# Mutating a minibinder against a HicA family toxin

Our target is a HicA family toxin from a type II toxin-antitoxin system of Halovivax.

Target sequence: MSRRTYSGDDVMRVLVNSGPFYVDRVNGDHFILRWEPPADHDSDARTVPVPRHDELSTGTLRKVGSQAGMKDFQLFLDWLDRNL

Starting minibinder: DEDDEGATPDELAERIARVVGRFRALAEERARRNGAGEPLADPSNDPEARRNAREHASQVPKEIEDIRSGKISAAEARRKLAAYRRILERLEQ

Every structure and outcome here is a computer model's view of the interface, not a laboratory measurement.

## Helices 3 and 4

We begin with V60A, in the binder's helix 3, where valine rests against the target's Asp24. Once this mutation is introduced, the design is predicted to bind more tightly, and it becomes the parent sequence for what follows. Alanine only grazes Asp24, so perhaps a smaller side chain avoids crowding a charged group that prefers polar company.

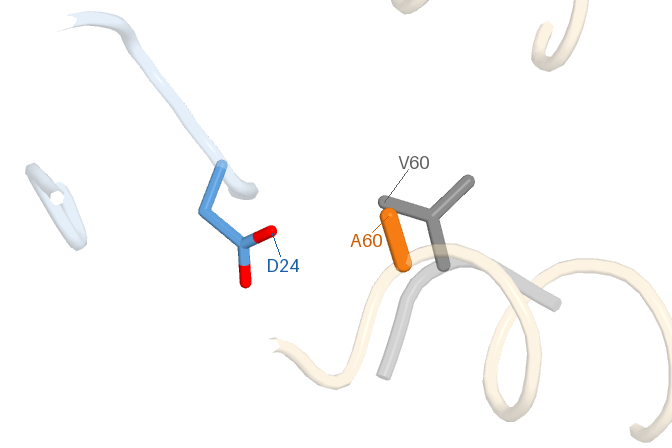
V60A beside target Asp24, with the old side chain in gray, the new one in orange and target residues in blue. Each close-up shows one of several predicted models, with close polar atoms joined by dashes; the text follows the consensus of the predictions, so the two can differ.

Now take R90Q, in helix 4. The arginine forms a salt bridge with target Asp10, but also lies against the positive Arg13. Relative to the parent sequence, the mutation seems to leave predicted complex formation unaffected, so we keep arginine. Glutamine hydrogen-bonds to target Asp9, and losing both an attraction and a repulsion may roughly balance out.

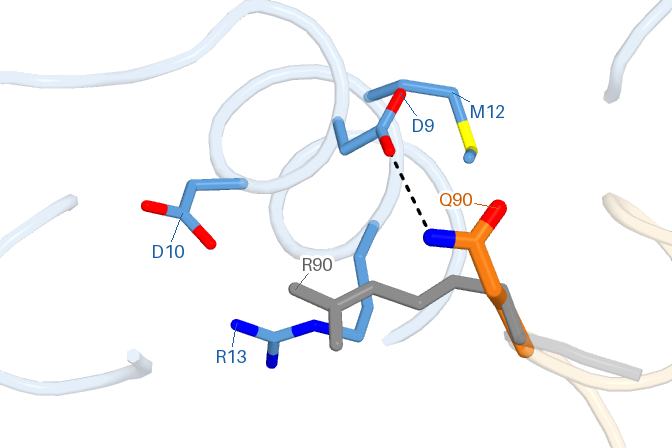
R90Q with target Asp9, Asp10, Met12 and Arg13.

## Helix 1 and the loops

Our next mutant combines R30H, E38L and D42L. The binder's Arg30, in helix 1, hydrogen-bonds to target Asn17, while the two acidic loop residues just brush the target near His41. If you make these mutations, predicted binding goes down sharply, and we discard them. The model cannot place this binder with confidence. Losing the Asn17 bond could matter, but so could exchanging two charges for greasy side chains.

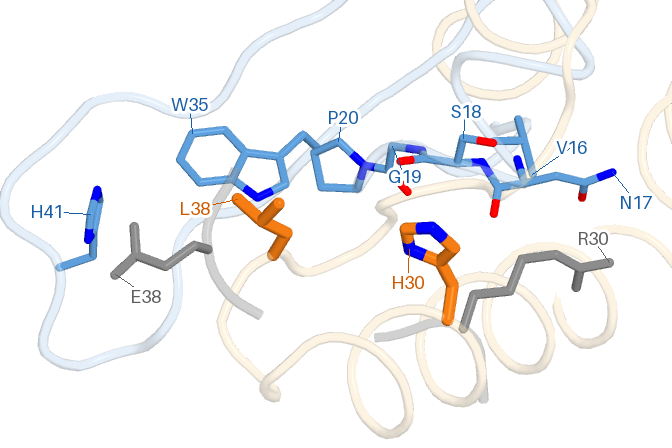
E38L and R30H laid onto the earlier pose, near target Asn17, Pro20 and His41.

Consider Q59E together with A60V. The binder's loop residue Gln59 touches target Arg25 and makes a backbone hydrogen bond to Asp24, which binder Ala60 grazes. In the prediction, this mutant underperforms the parent sequence. Glutamate still touches Arg25, but the backbone bond is gone and valine again presses on Asp24. Our first mutant suggests that valine explains at least part of the loss.

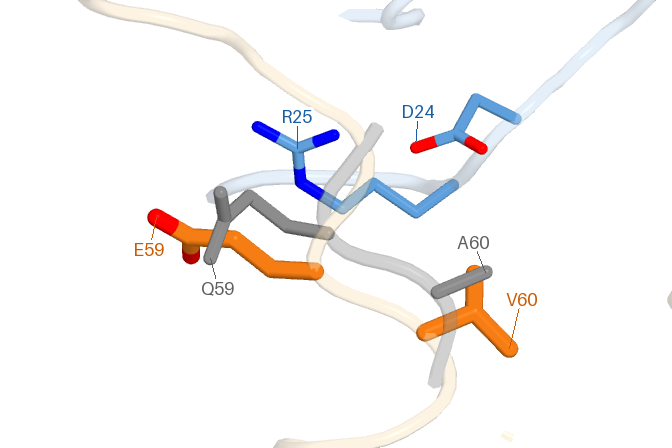
Q59E and A60V beside target Asp24 and Arg25.

What about L40F? This loop leucine sits on a hydrophobic target patch of Pro20, Phe21, Met70 and Trp79. Should we adopt phenylalanine, the target is expected to be held about equally tightly, so leucine stays. The ring also reaches target Leu15 and Ala68, yet touching more surface brings no evident benefit.

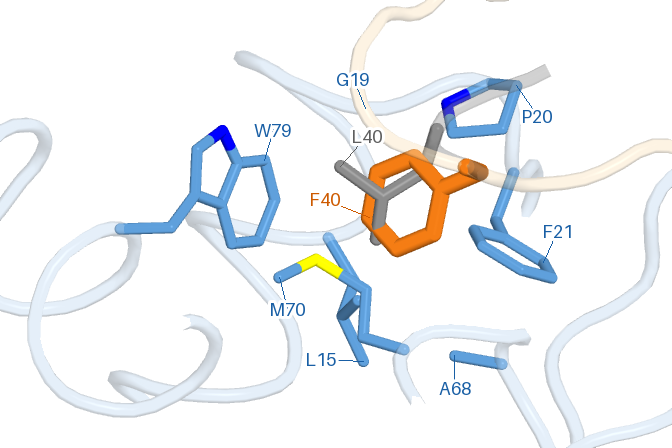
L40F with target Leu15, Pro20, Phe21, Ala68, Met70 and Trp79.

Next come two loop mutations, P43Q and H56S. The proline touches target Ser43, and the histidine makes backbone hydrogen bonds to target Arg34 and Thr47. Against the target, this mutant is predicted to perform better than the parent sequence, and we carry both mutations forward.

The binder's Gln43 has no lasting contact, and its Ser56 keeps only the Arg34 bond. But look next door: binder Glu55 gains a salt bridge with target Arg25 and hydrogen bonds to Arg34 and Thr47. The loop may be settling differently, though we cannot say which mutation is responsible.

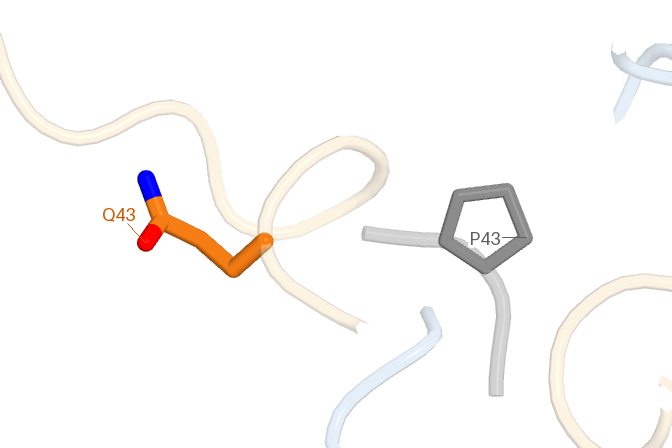
P43Q, with the old binder laid onto the new pose and no target residue near enough to draw.

Staying in the loops, we try S44Y with E55Y. The serine skims target Gly69 and Lys71, and the glutamate makes the bonds we just met. Once both tyrosines are in, the design becomes a weaker binder in the model. Neither ring finds a steady partner. Losing the glutamate's bonds is a plausible cause, although either tyrosine could simply fit poorly.

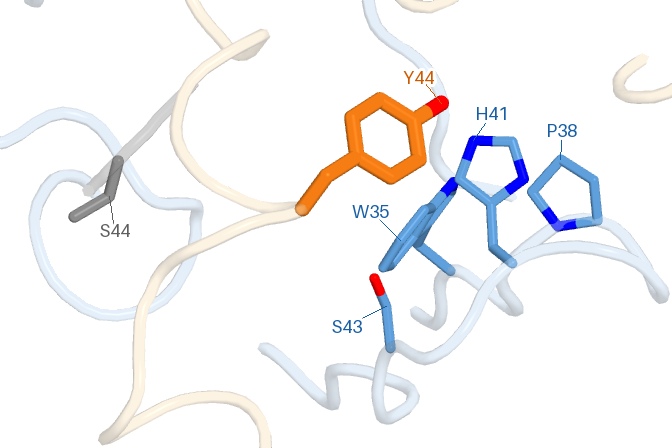
S44Y, with the old binder laid onto the new pose, near target Trp35, Pro38, His41 and Ser43.

## Helix 4 and the target strand around Val26

In helix 4 we pair K80P with L91T. The lysine hydrogen-bonds to the backbone of target Val26, and the leucine leans on target Arg13 and Val16. Relative to the parent sequence, the pair seems to disfavor the modelled complex. Proline loses the Val26 bond, threonine touches target Met12 and Val16, and binder Glu55 loses its polar links. Proline may disturb the helix, and threonine offers less hydrophobic surface, but we cannot separate the two effects.

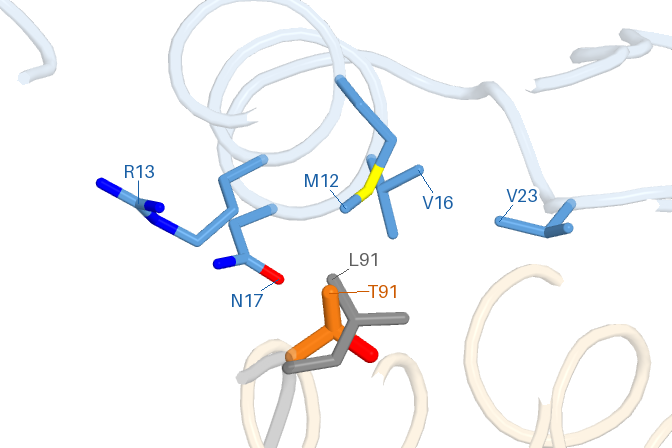
L91T with target Met12, Arg13 and Val16.

On the same helix, A83L replaces an alanine that scarcely reaches target Arg52. If you make this mutation, predicted binding stays put, and so does the parent sequence. Leucine now meets target Val26, but binder contacts with target Arg46 and Thr47 slip elsewhere, possibly offsetting the gain.

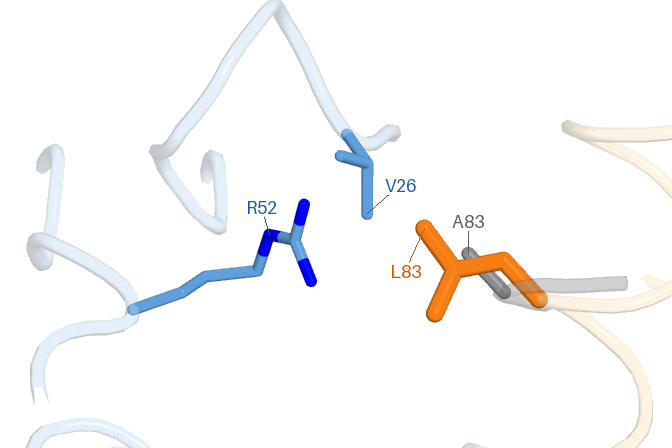
A83L with target Val26 and Arg52.

Now combine Q59H with Y84I. The loop glutamine contacts target Asp24 and Arg25, while the helix 4 tyrosine lies across Arg25 and Val26 and hydrogen-bonds to the Val26 backbone. This mutant is predicted to fall far short of the parent sequence. Histidine makes only glancing contacts, isoleucine keeps just the Val26 packing, and the whole binder shifts. Isoleucine has no hydroxyl to bond with that strand, so an anchor may be lost, though histidine could contribute too.

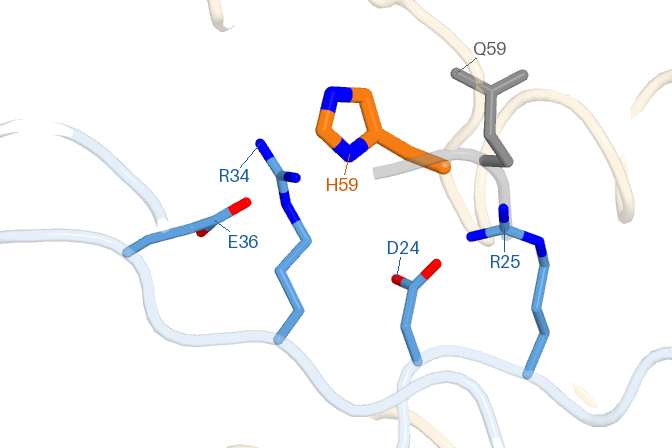
Q59H with target Asp24, Arg25, Arg34 and Glu36.

Nearby in helix 3, E63T changes a glutamate that lightly touches target Arg25 and Val26. Should we adopt it, the target is expected to be held far more weakly, so glutamate stays. No reliable bound arrangement emerges, and those faint contacts do not explain why. Perhaps the negative charge complements Arg25, or the branched threonine unsettles the helix.

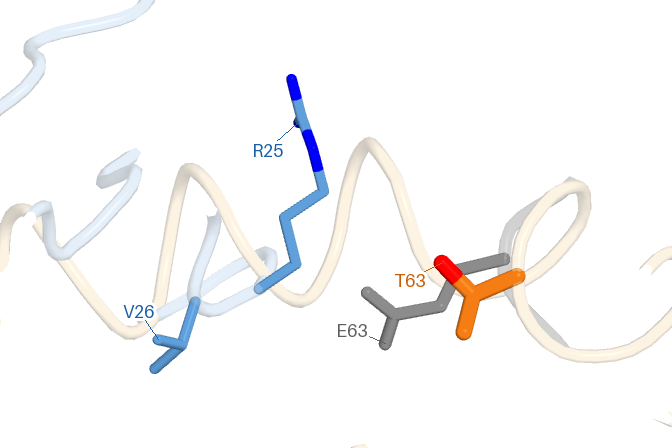
E63T laid onto the earlier pose, beside target Arg25 and Val26.

## Helix 1 and the wider interface

With F23L, we change a helix 1 ring that rests on target Val23. The mutant performs on par with the parent sequence in the prediction, and we keep phenylalanine. Leucine makes no persistent contact. Hydrogen bonds to target Tyr22 and Thr47 disappear while binder Asn34 gains one to the target's Asn17 backbone, which may partly compensate.

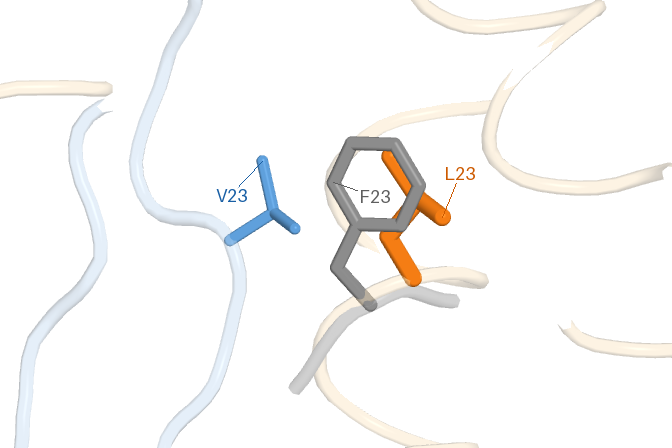
F23L beside target Val23.

The next mutant spans helix 1, a loop and helix 4: V20F, S44P and A83L. The old residues only skim the target, valine at Asp24, serine at Gly69 and Lys71, and alanine at Arg52. Once all three mutations are introduced, we have a tighter predicted binder and a new parent sequence.

Phenylalanine now lies against target Arg25, proline against Trp35, and leucine against Val26 and Arg52. This fuller packing may outweigh the backbone hydrogen bonds lost at binder Glu55 and Gln59. Remember that A83L alone makes little difference, so the gain appears to need at least one of its companions.

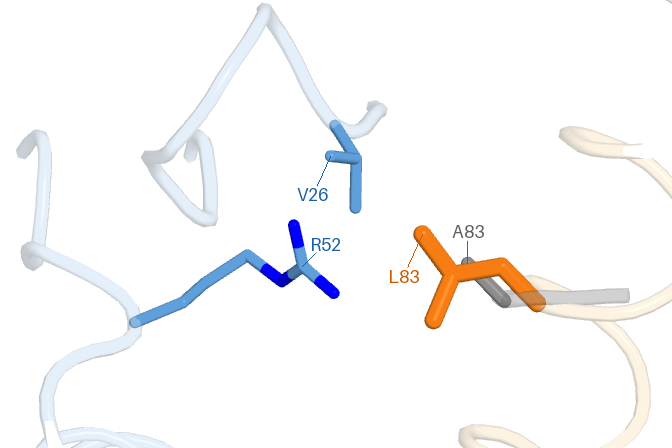
A83L in the triple mutant, with target Val26 and Arg52.

From there we try R30M, A60L and L83A. The arginine bonds to target Asn17, the alanine grazes target Asp24 and Arg25, and the leucine covers target Val26 and Arg52. Relative to the parent sequence, these mutations seem to disfavor predicted complex formation strongly. We get no trustworthy placement from which to read contacts. Both mutants that replace binder Arg30 fare badly, and bulk at position 60 is again suspect, but this combination isolates neither.

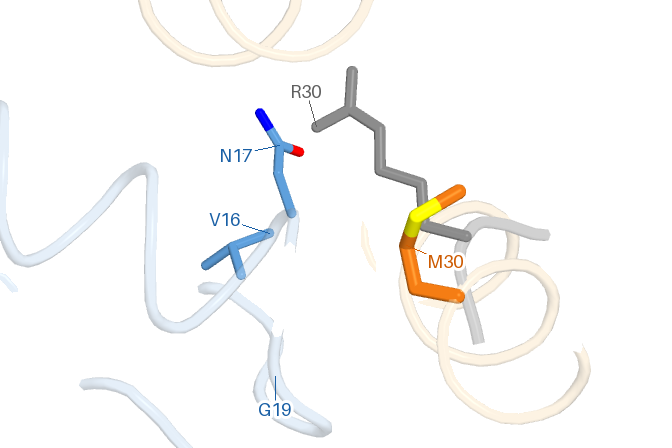
R30M near target Val16, Asn17 and Gly19.

## Loop contacts with target Trp79 and Thr47

Let's revisit L40F in this parent sequence, where the leucine touches target Met70 and Trp79. If you make the mutation here, computed binding holds steady, and we keep leucine. The ring spreads onto target Leu15, Pro20, Phe21, Ala68 and Gly69, and a backbone hydrogen bond to Arg46 appears. In both backgrounds, leucine apparently supplies enough hydrophobic contact.

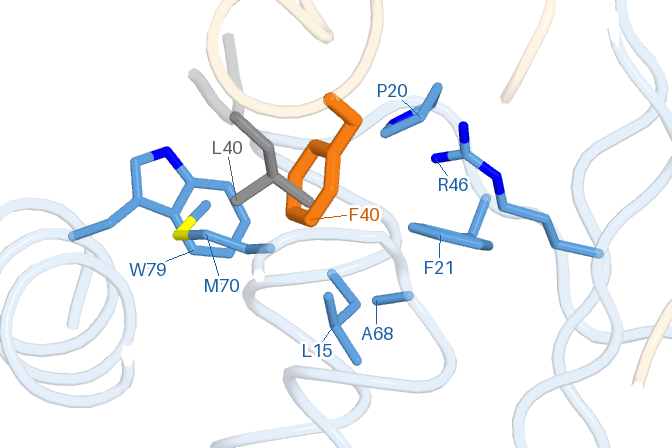
L40F with target Leu15, Pro20, Phe21, Arg46, Ala68, Met70 and Trp79.

Then there is E55I, at a loop glutamate that now simply rests on target Thr47. The mutant matches the parent sequence in predicted binding and is not carried forward. Isoleucine has no stable contact, but binder Ser56 gains a backbone hydrogen bond to Thr47, perhaps making up the difference. In this background, the glutamate looks dispensable.

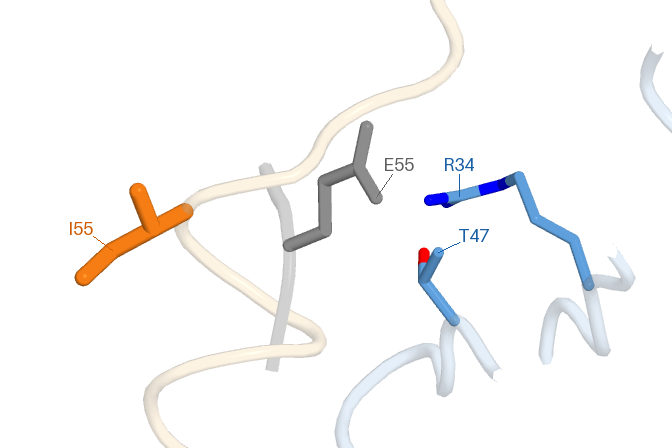
E55I with target Arg34 and Thr47.

## The interface as a whole

Our best design carries V20F, P43Q, S44P, H56S, V60A and A83L. It is predicted to bind far better than the starting minibinder, with a confidently modelled interface.

Its sequence is: DEDDEGATPDELAERIARVFGRFRALAEERARRNGAGEPLADQPNDPEARRNARESASQAPKEIEDIRSGKISAAEARRKLALYRRILERLEQ

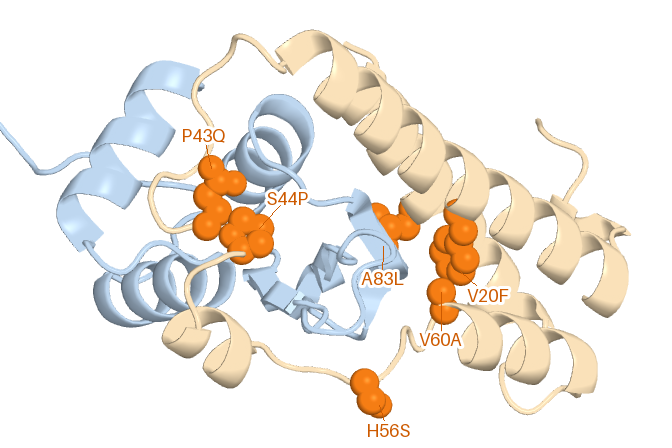
The whole final complex, with the target in pale blue, the binder in pale orange and side chains that differ from the start as orange spheres.

So what does this target want? The predictions favor a binder that covers the target strand from Tyr22 to Val26. The binder's Tyr84 and Lys80 donate hydrogen bonds to that strand's backbone, Ser58 bonds to target Asp24, and Gln59 lies against target Arg25. Around them, the predictions favor a small alanine at binder position 60 and glutamate over threonine at 63. They also favor hydrophobic Phe20, Pro44 and Leu83 as a group, and polar Gln43 and Ser56 as a pair.

Farther out, the favored binder offers Arg30 to target Asn17, Leu91 to target Met12 and Val16, and leucine or phenylalanine at position 40 to the patch around target Trp79. Binder positions 23, 55 and 90 tolerate the single mutations we see here.

The clearest things to avoid in the binder are threonine at 63 and valine at 60. With less certainty, because the mutations come in combinations, the predictions also discourage replacing Arg30, Gln59 or Tyr84, putting tyrosines at 44 and 55, and pairing proline at 80 with threonine at 91.